# A minibinder on the sheet edge of a carbonic anhydrase

The binder covered an exposed strand edge of a gammaproteobacterial carbonic anhydrase, together with a neighboring helix and a partly hydrophobic patch. Structures were modelled, and every effect on binding described here came from a calculation rather than an experiment.

Target sequence: MGLAAIDKNSTNSDKLLGRGATDHLPSKTLPRSGTPEKRVVIVTCMDTRINPYRIFNLREGEVHILRNAGGILTDDVIRSLLISQKLLNTNEILVVQHTKCGMVTFNDEELAKEIEAETTIRPSFEFGSFTDVYENVADSIVRLRKEKFLWRTTSVRGFVYDVDSDKLKEVEVTD

Starting binder: QEELSEEARELRRLFEENLEKSPQFKDVNADIEFESIKQKGDRKYAIFELDLTFSEEELERRLQ

Predicted structure:
Amino acid sequence: MGLAAIDKNSTNSDKLLGRGATDHLPSKTLPRSGTPEKRVVIVTCMDTRINPYRIFNLREGEVHILRNAGGILTDDVIRSLLISQKLLNTNEILVVQHTKCGMVTFNDEELAKEIEAETTIRPSFEFGSFTDVYENVADSIVRLRKEKFLWRTTSVRGFVYDVDSDKLKEVEVTD
Amino acid sequence: QEELSEEARELRRLFEENLEKSPQFKDVNADIEFESIKQKGDRKYAIFELDLTFSEEELERRLQ
């Protein structure tokens, strides 16, 4: 039974995800500040099969993690990276996308038309679909290396995680 | 494929240098296997398969 047995009745089920029993356990391994200890930001897909802490053997407090549909570089990702670097002292960026990503299953124009038909409003933003995840990671690396807002960057690395085999592949770009 | 091998060797060298310089991965043994070089327009990129091995101490730290 383990850890959870003693704490199963410690909450009145007011916790949204039912984790109240473990929320009260003291831990000496909790991070002591919000500053990432490894000075790394991971930009990755929101796909439920991607667990950056497990894939990279990370603890809480070691990195910033930004997630969205596809693990792509939207304006908000650039905004967040800038804040992370300027205010929270990060300087390395990992872009992590994955095999069997849903972003390869549609065309932006066709999806926008479908949504407009359903809602009578065409989205004012692009979805960012792509056809080849390795190419998309390579493009992301090049864009980040050229981003003048992110001049503090000392390293940009890109990866494709294989959701079936649990293997990680790194993409490296010349120039 | 062999004419791309000079570019592949240069990309592998750059990759190995980056791995050695990344303190975030210094506690990790990585077996690196070159997989392929691809090209789209003027951009060339290399794909490497990584087999990451974490020490028993690091695995226990993650579980805490």

Each variant was compared with the parent sequence, the best design up to that point. All replacements were in the binder.

## The paired strand and its surroundings

E49I/R62Y replaced a second-strand glutamate salt-bridged to target K167 and a second-helix arginine resting on target N57. The result was a predicted loss. No reliable pose emerged, so the broken salt bridge was only a possible cause.

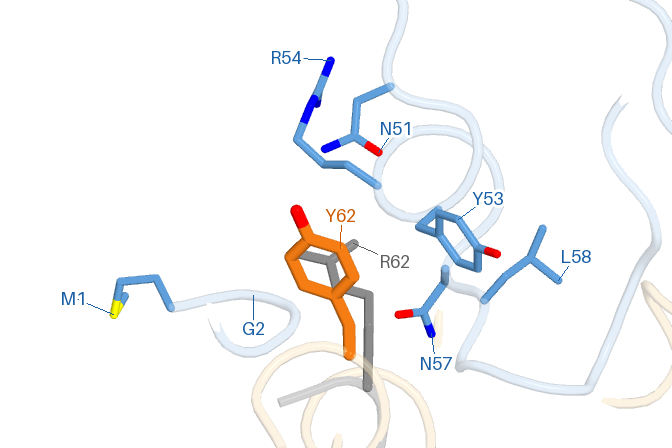
R62Y near target R54, N57 and L58, with the old side chain gray, the new one orange and target residues blue. These views use one predicted model apiece and draw its polar contacts as dashes; the text counts only contacts that most of the models share.

In F25N/A46R/Q64E, loop residue F25 had packed against target F56 and R157, A46 had paired its backbone with target E172, and Q64 had lacked a steady contact. A large predicted loss followed. The binder could not be placed confidently, leaving the cause unresolved.

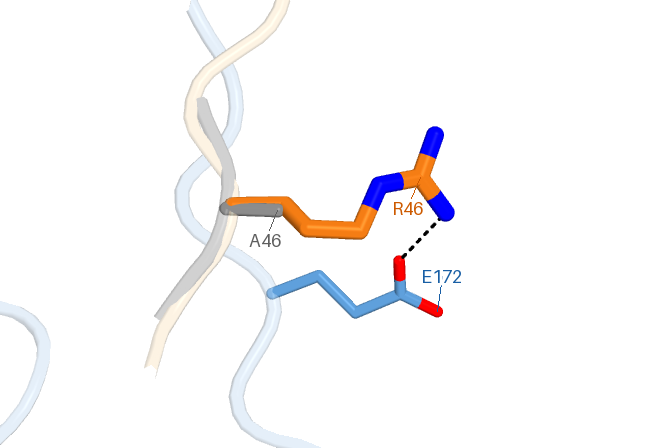
A46R beside target E172.

Y45W/A46V enlarged that alanine and the adjacent tyrosine, which lay against target Y134, E135, A138, V171 and V173. Predicted binding was essentially unchanged, and the parent sequence stayed. W45 kept these contacts except Y134, and V46 retained the backbone bond, suggesting room for both.

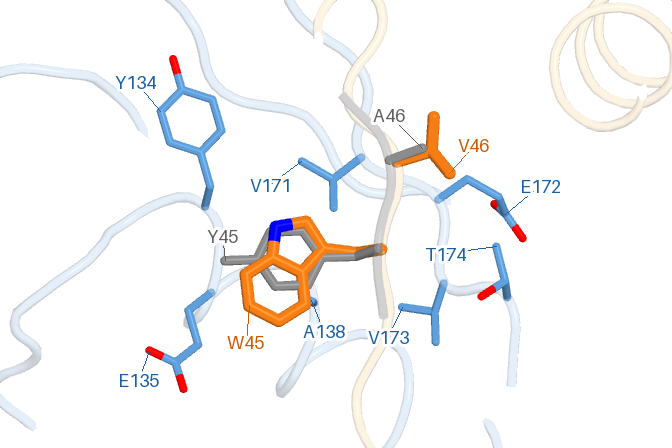
Y45W/A46V with target Y134, E135, A138 and V171 through T174.

K44T altered a residue whose backbone bonded to target T174. It brought neither a predicted gain nor a loss and was set aside. T44 only grazed the target, so that bond at the strand's end seemed dispensable.

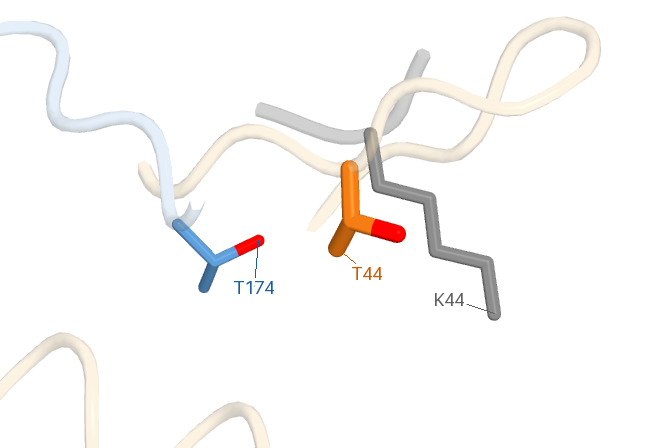
K44T next to target T174.

## The loop after the first helix

P23S/Q24I replaced a proline without steady contacts and a glutamine that touched target V40 and hydrogen-bonded to E92. This gave a predicted gain and became the parent sequence. S23 hydrogen-bonded to target K38 and E92, while I24 settled against V40, F56, L58 and L94. Isoleucine plausibly suited this nonpolar patch better, though serine's share could not be separated.

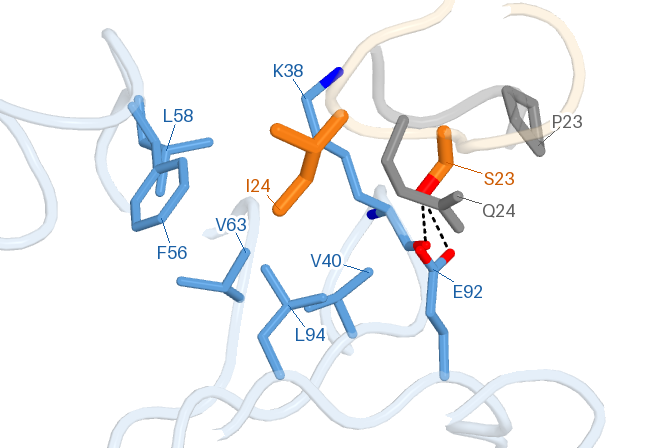
P23S/Q24I among target K38, V40, F56, L58, E92 and L94.

## Contacts across the sheet and loop

E35R/L52F changed a first-strand glutamate paired with target K169 and a second-strand leucine that brushed target I55 and L168. The predicted loss was large. F52 packed against target L168, but R35 found no steady partner, and binder K40 lost target E135 while pairing with D139. Reversing the charge near a lysine was a likely contributor.

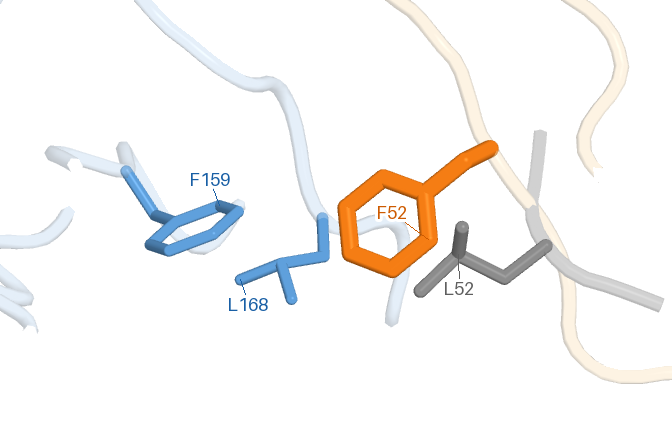
L52F near target F159 and L168, with the old binder overlaid on the new pose.

Before R43Q/L50K, R43 had lain on target A138 and V142 and formed a salt bridge with D139; L50 had packed against target F159, L168 and E170. This variant suffered a large predicted loss. Q43 gave up the salt bridge but bonded to the backbone of target T174. K50 paired with target E170, yet sat against F159 and near positively charged R157, probably a poor setting for lysine.

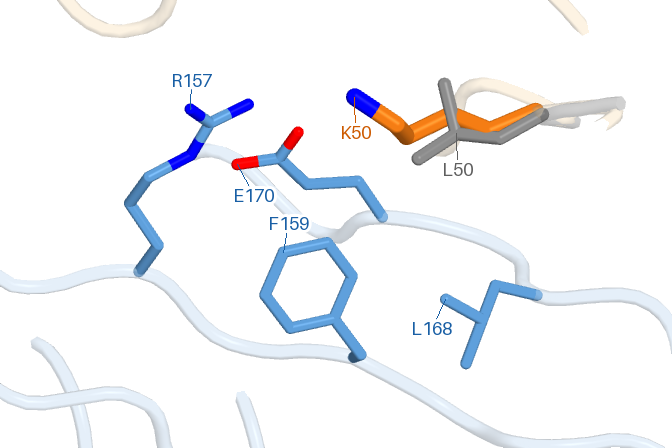
L50K among target R157, F159, L168 and E170.

I24K/L52K put lysines in place of the isoleucine on the nonpolar patch and the lightly touching leucine. The calculation returned a large predicted loss. The pose shifted: K24 left target F56, L58 and L94 for a salt bridge with E92, and K52 made little contact. The new ion pair apparently could not compensate for the lost hydrophobic packing.

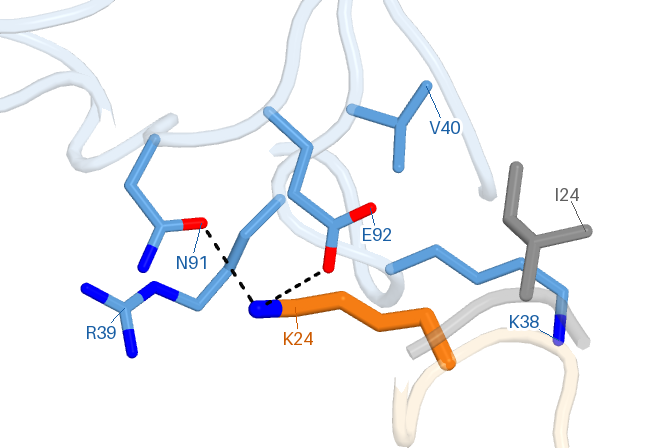
I24K near target K38, V40 and E92, with the old binder overlaid on the new pose.

## The second strand and the target helix

R43Q/F48K removed the arginine paired with target D139 and a phenylalanine whose backbone bonded to target E170. A large predicted loss resulted, with no dependable pose. Both variants containing Q43 had fared badly, but each also put a lysine in the strand, so neither isolated the glutamine.

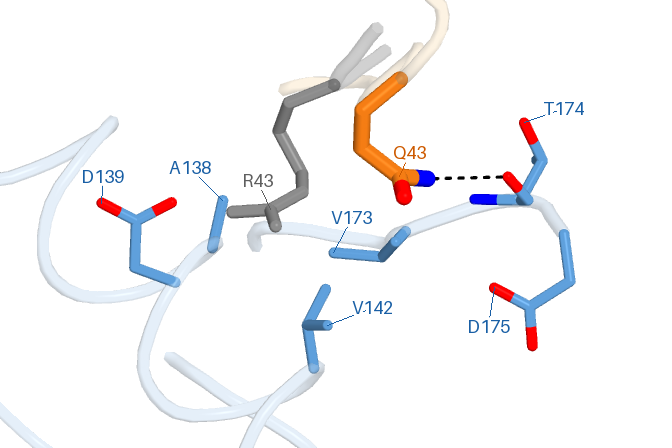
R43Q near target A138, D139 and V142.

R43Y/Y45L changed the same arginine and the tyrosine lying between the target's helix and edge strand. The prediction stayed about level, and the parent sequence was retained. Y43 packed on target A138, V142 and V173 and hydrogen-bonded to D139, while L45 no longer reached Y134 or V173. The effects may have offset each other.

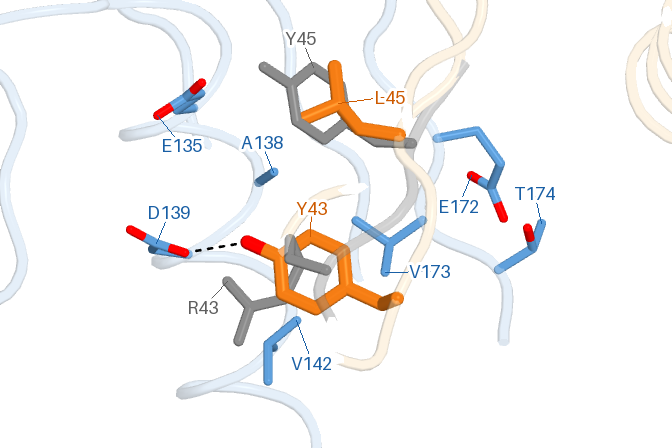
R43Y/Y45L with target E135, A138, D139, V142 and V173.

E7D/I47M shortened a first-helix glutamate that scarcely met target T174 and replaced an isoleucine packed against target Y134 and K169. It ended in a predicted loss. D7 remained peripheral, and M47 kept only Y134, hinting that branched isoleucine fitted this spot better.

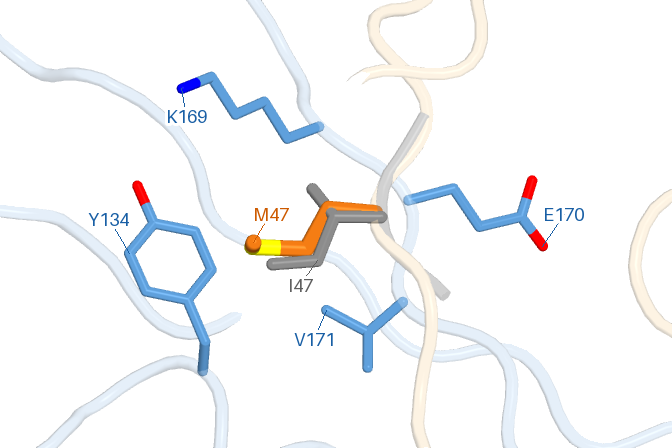
I47M near target Y134 and K169.

## The binder helices and nearby strand positions

N18S shortened a first-helix residue whose backbone, in the parent sequence, bonded to target R157. A predicted gain made this the new parent sequence. S18 kept that bond and added one through its side chain, perhaps because the small hydroxyl fitted well beside the arginine.

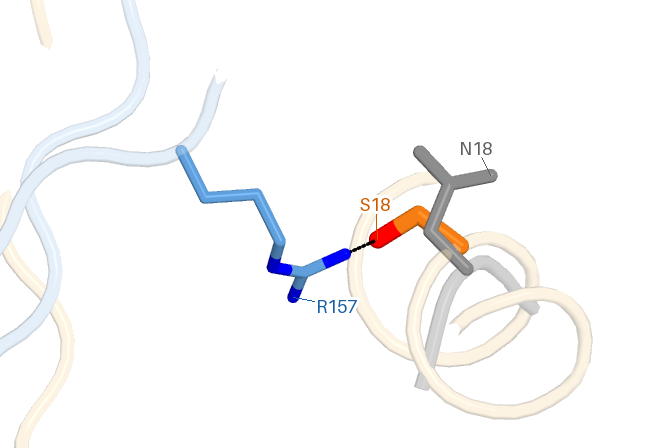
N18S beside target R157.

L19N/R43Y/R62V replaced a leucine that grazed target R157 and E170, the arginine paired with target D139, and an arginine contacting target R54, N57 and L58. Together they produced a predicted gain and were carried forward. N19 hydrogen-bonded to target R157 as S18 stopped doing so. Y43 again combined packing with a bond to target D139, and V62 rested on N57, L58 and R59. Removing a positive charge near target arginines may have helped, but no replacement could be credited alone.

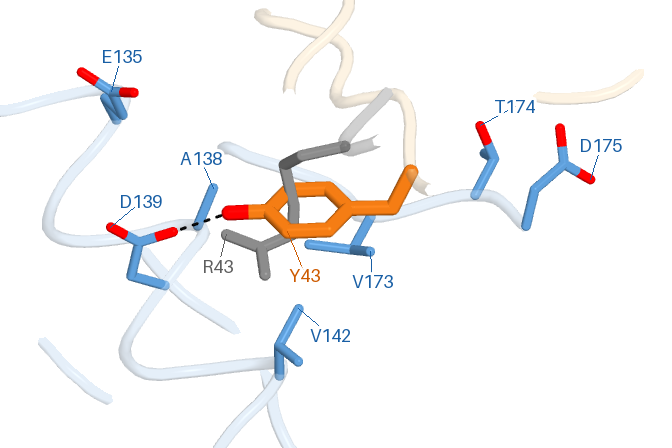
R43Y with target A138, D139, V142 and V173.

L14R/F15V changed a leucine with no steady contact and a phenylalanine that by then only skimmed target R157 and E170. The pair yielded a predicted gain and entered the parent sequence. R14 formed a salt bridge with target E172 and bonded to the V173 backbone, while V15 packed on E170. These contacts may have outweighed R14's proximity to the like charge of target R145.

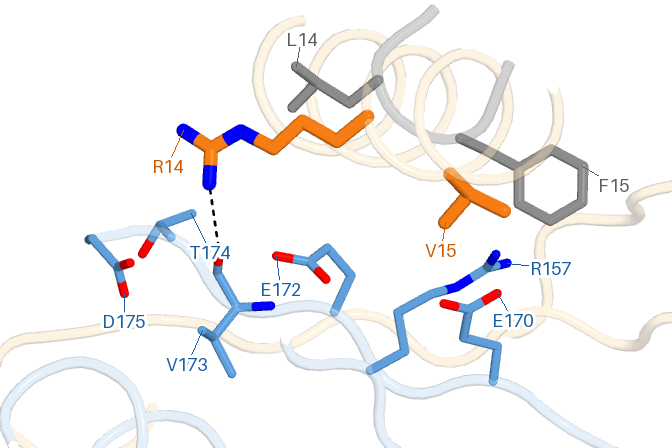
L14R/F15V near target R157, E170, E172 and V173.

R14K/Y45R exchanged that new arginine and the tyrosine spanning target Y134 to V173. Predicted binding hardly moved, so the parent sequence stood. K14 reproduced the arginine's contacts, and R45 kept most of the packing while pairing with target E135. Its long aliphatic stem probably substituted for the ring.

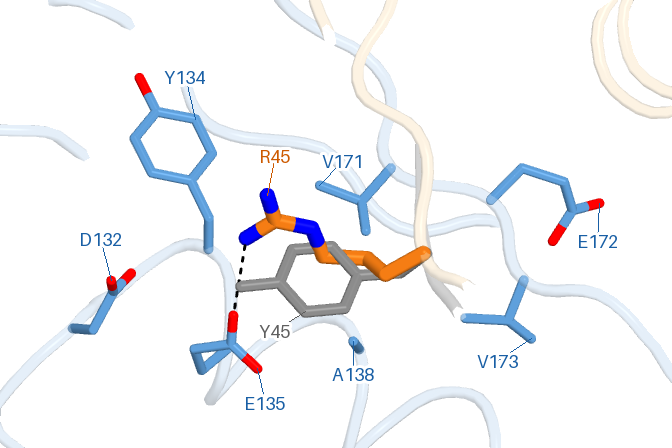
R14K/Y45R, shown at position 45 with target Y134, E135, A138, V171 and V173.

L11K replaced a first-helix leucine lying on target E172, V173 and T174. There was no appreciable predicted change, and it was not adopted. K11 paired with target E172 and hydrogen-bonded to T174, but binder R14 and K44 lost bonds to the target backbone, suggesting an even trade.

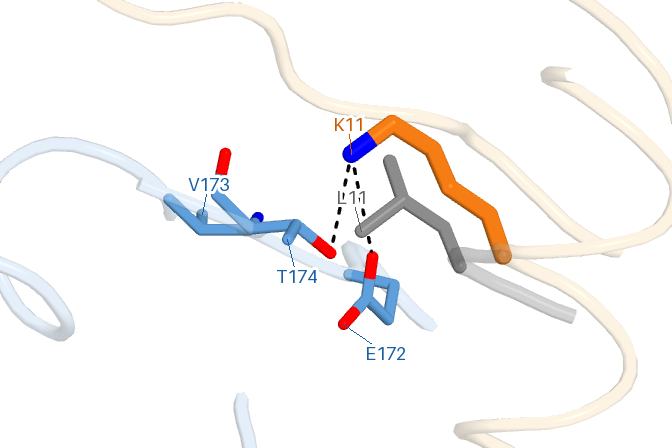
L11K beside target E172, V173 and T174.

## The whole interface

The best design was the L14R/F15V variant, which also carried N18S, L19N, P23S, Q24I, R43Y and R62V. It had a confidently modelled interface and a large predicted gain over the start.

Final binder: QEELSEEARELRRRVEESNEKSSIFKDVNADIEFESIKQKGDYKYAIFELDLTFSEEELERVLQ

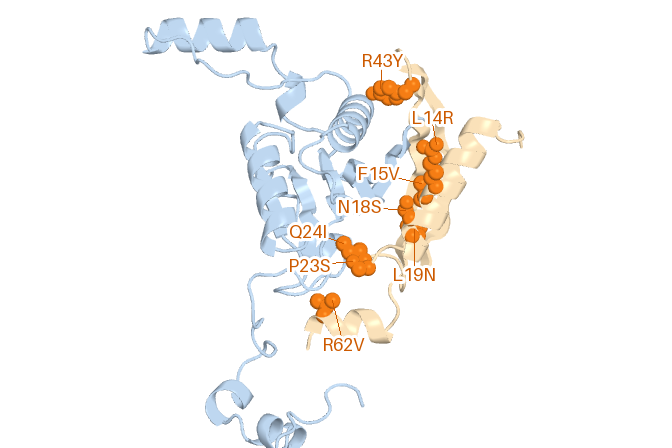
The final complex, with the target pale blue, the binder pale orange and side chains differing from the start as orange spheres.

The predictions favored a binder strand pairing through positions 46, 48 and 50 with target E172, E170 and L168. Around it, they favored hydrophobic I24 and F25 on the target's F56 patch, L50 against target F159, and I47 against target Y134. Tyrosine at 43 suited the helix around target D139, while position 45 accepted several sizeable side chains.

Favored polar choices were an acid at 35 facing target K169, arginine or lysine at 14 facing target E172, and small polar residues at 18 and 19 near target R157. The predictions argued against lysine in place of hydrophobic residues at 24, 48, 50 or 52, a positive charge at 35, and glutamine at 43, although each was tested only alongside another replacement.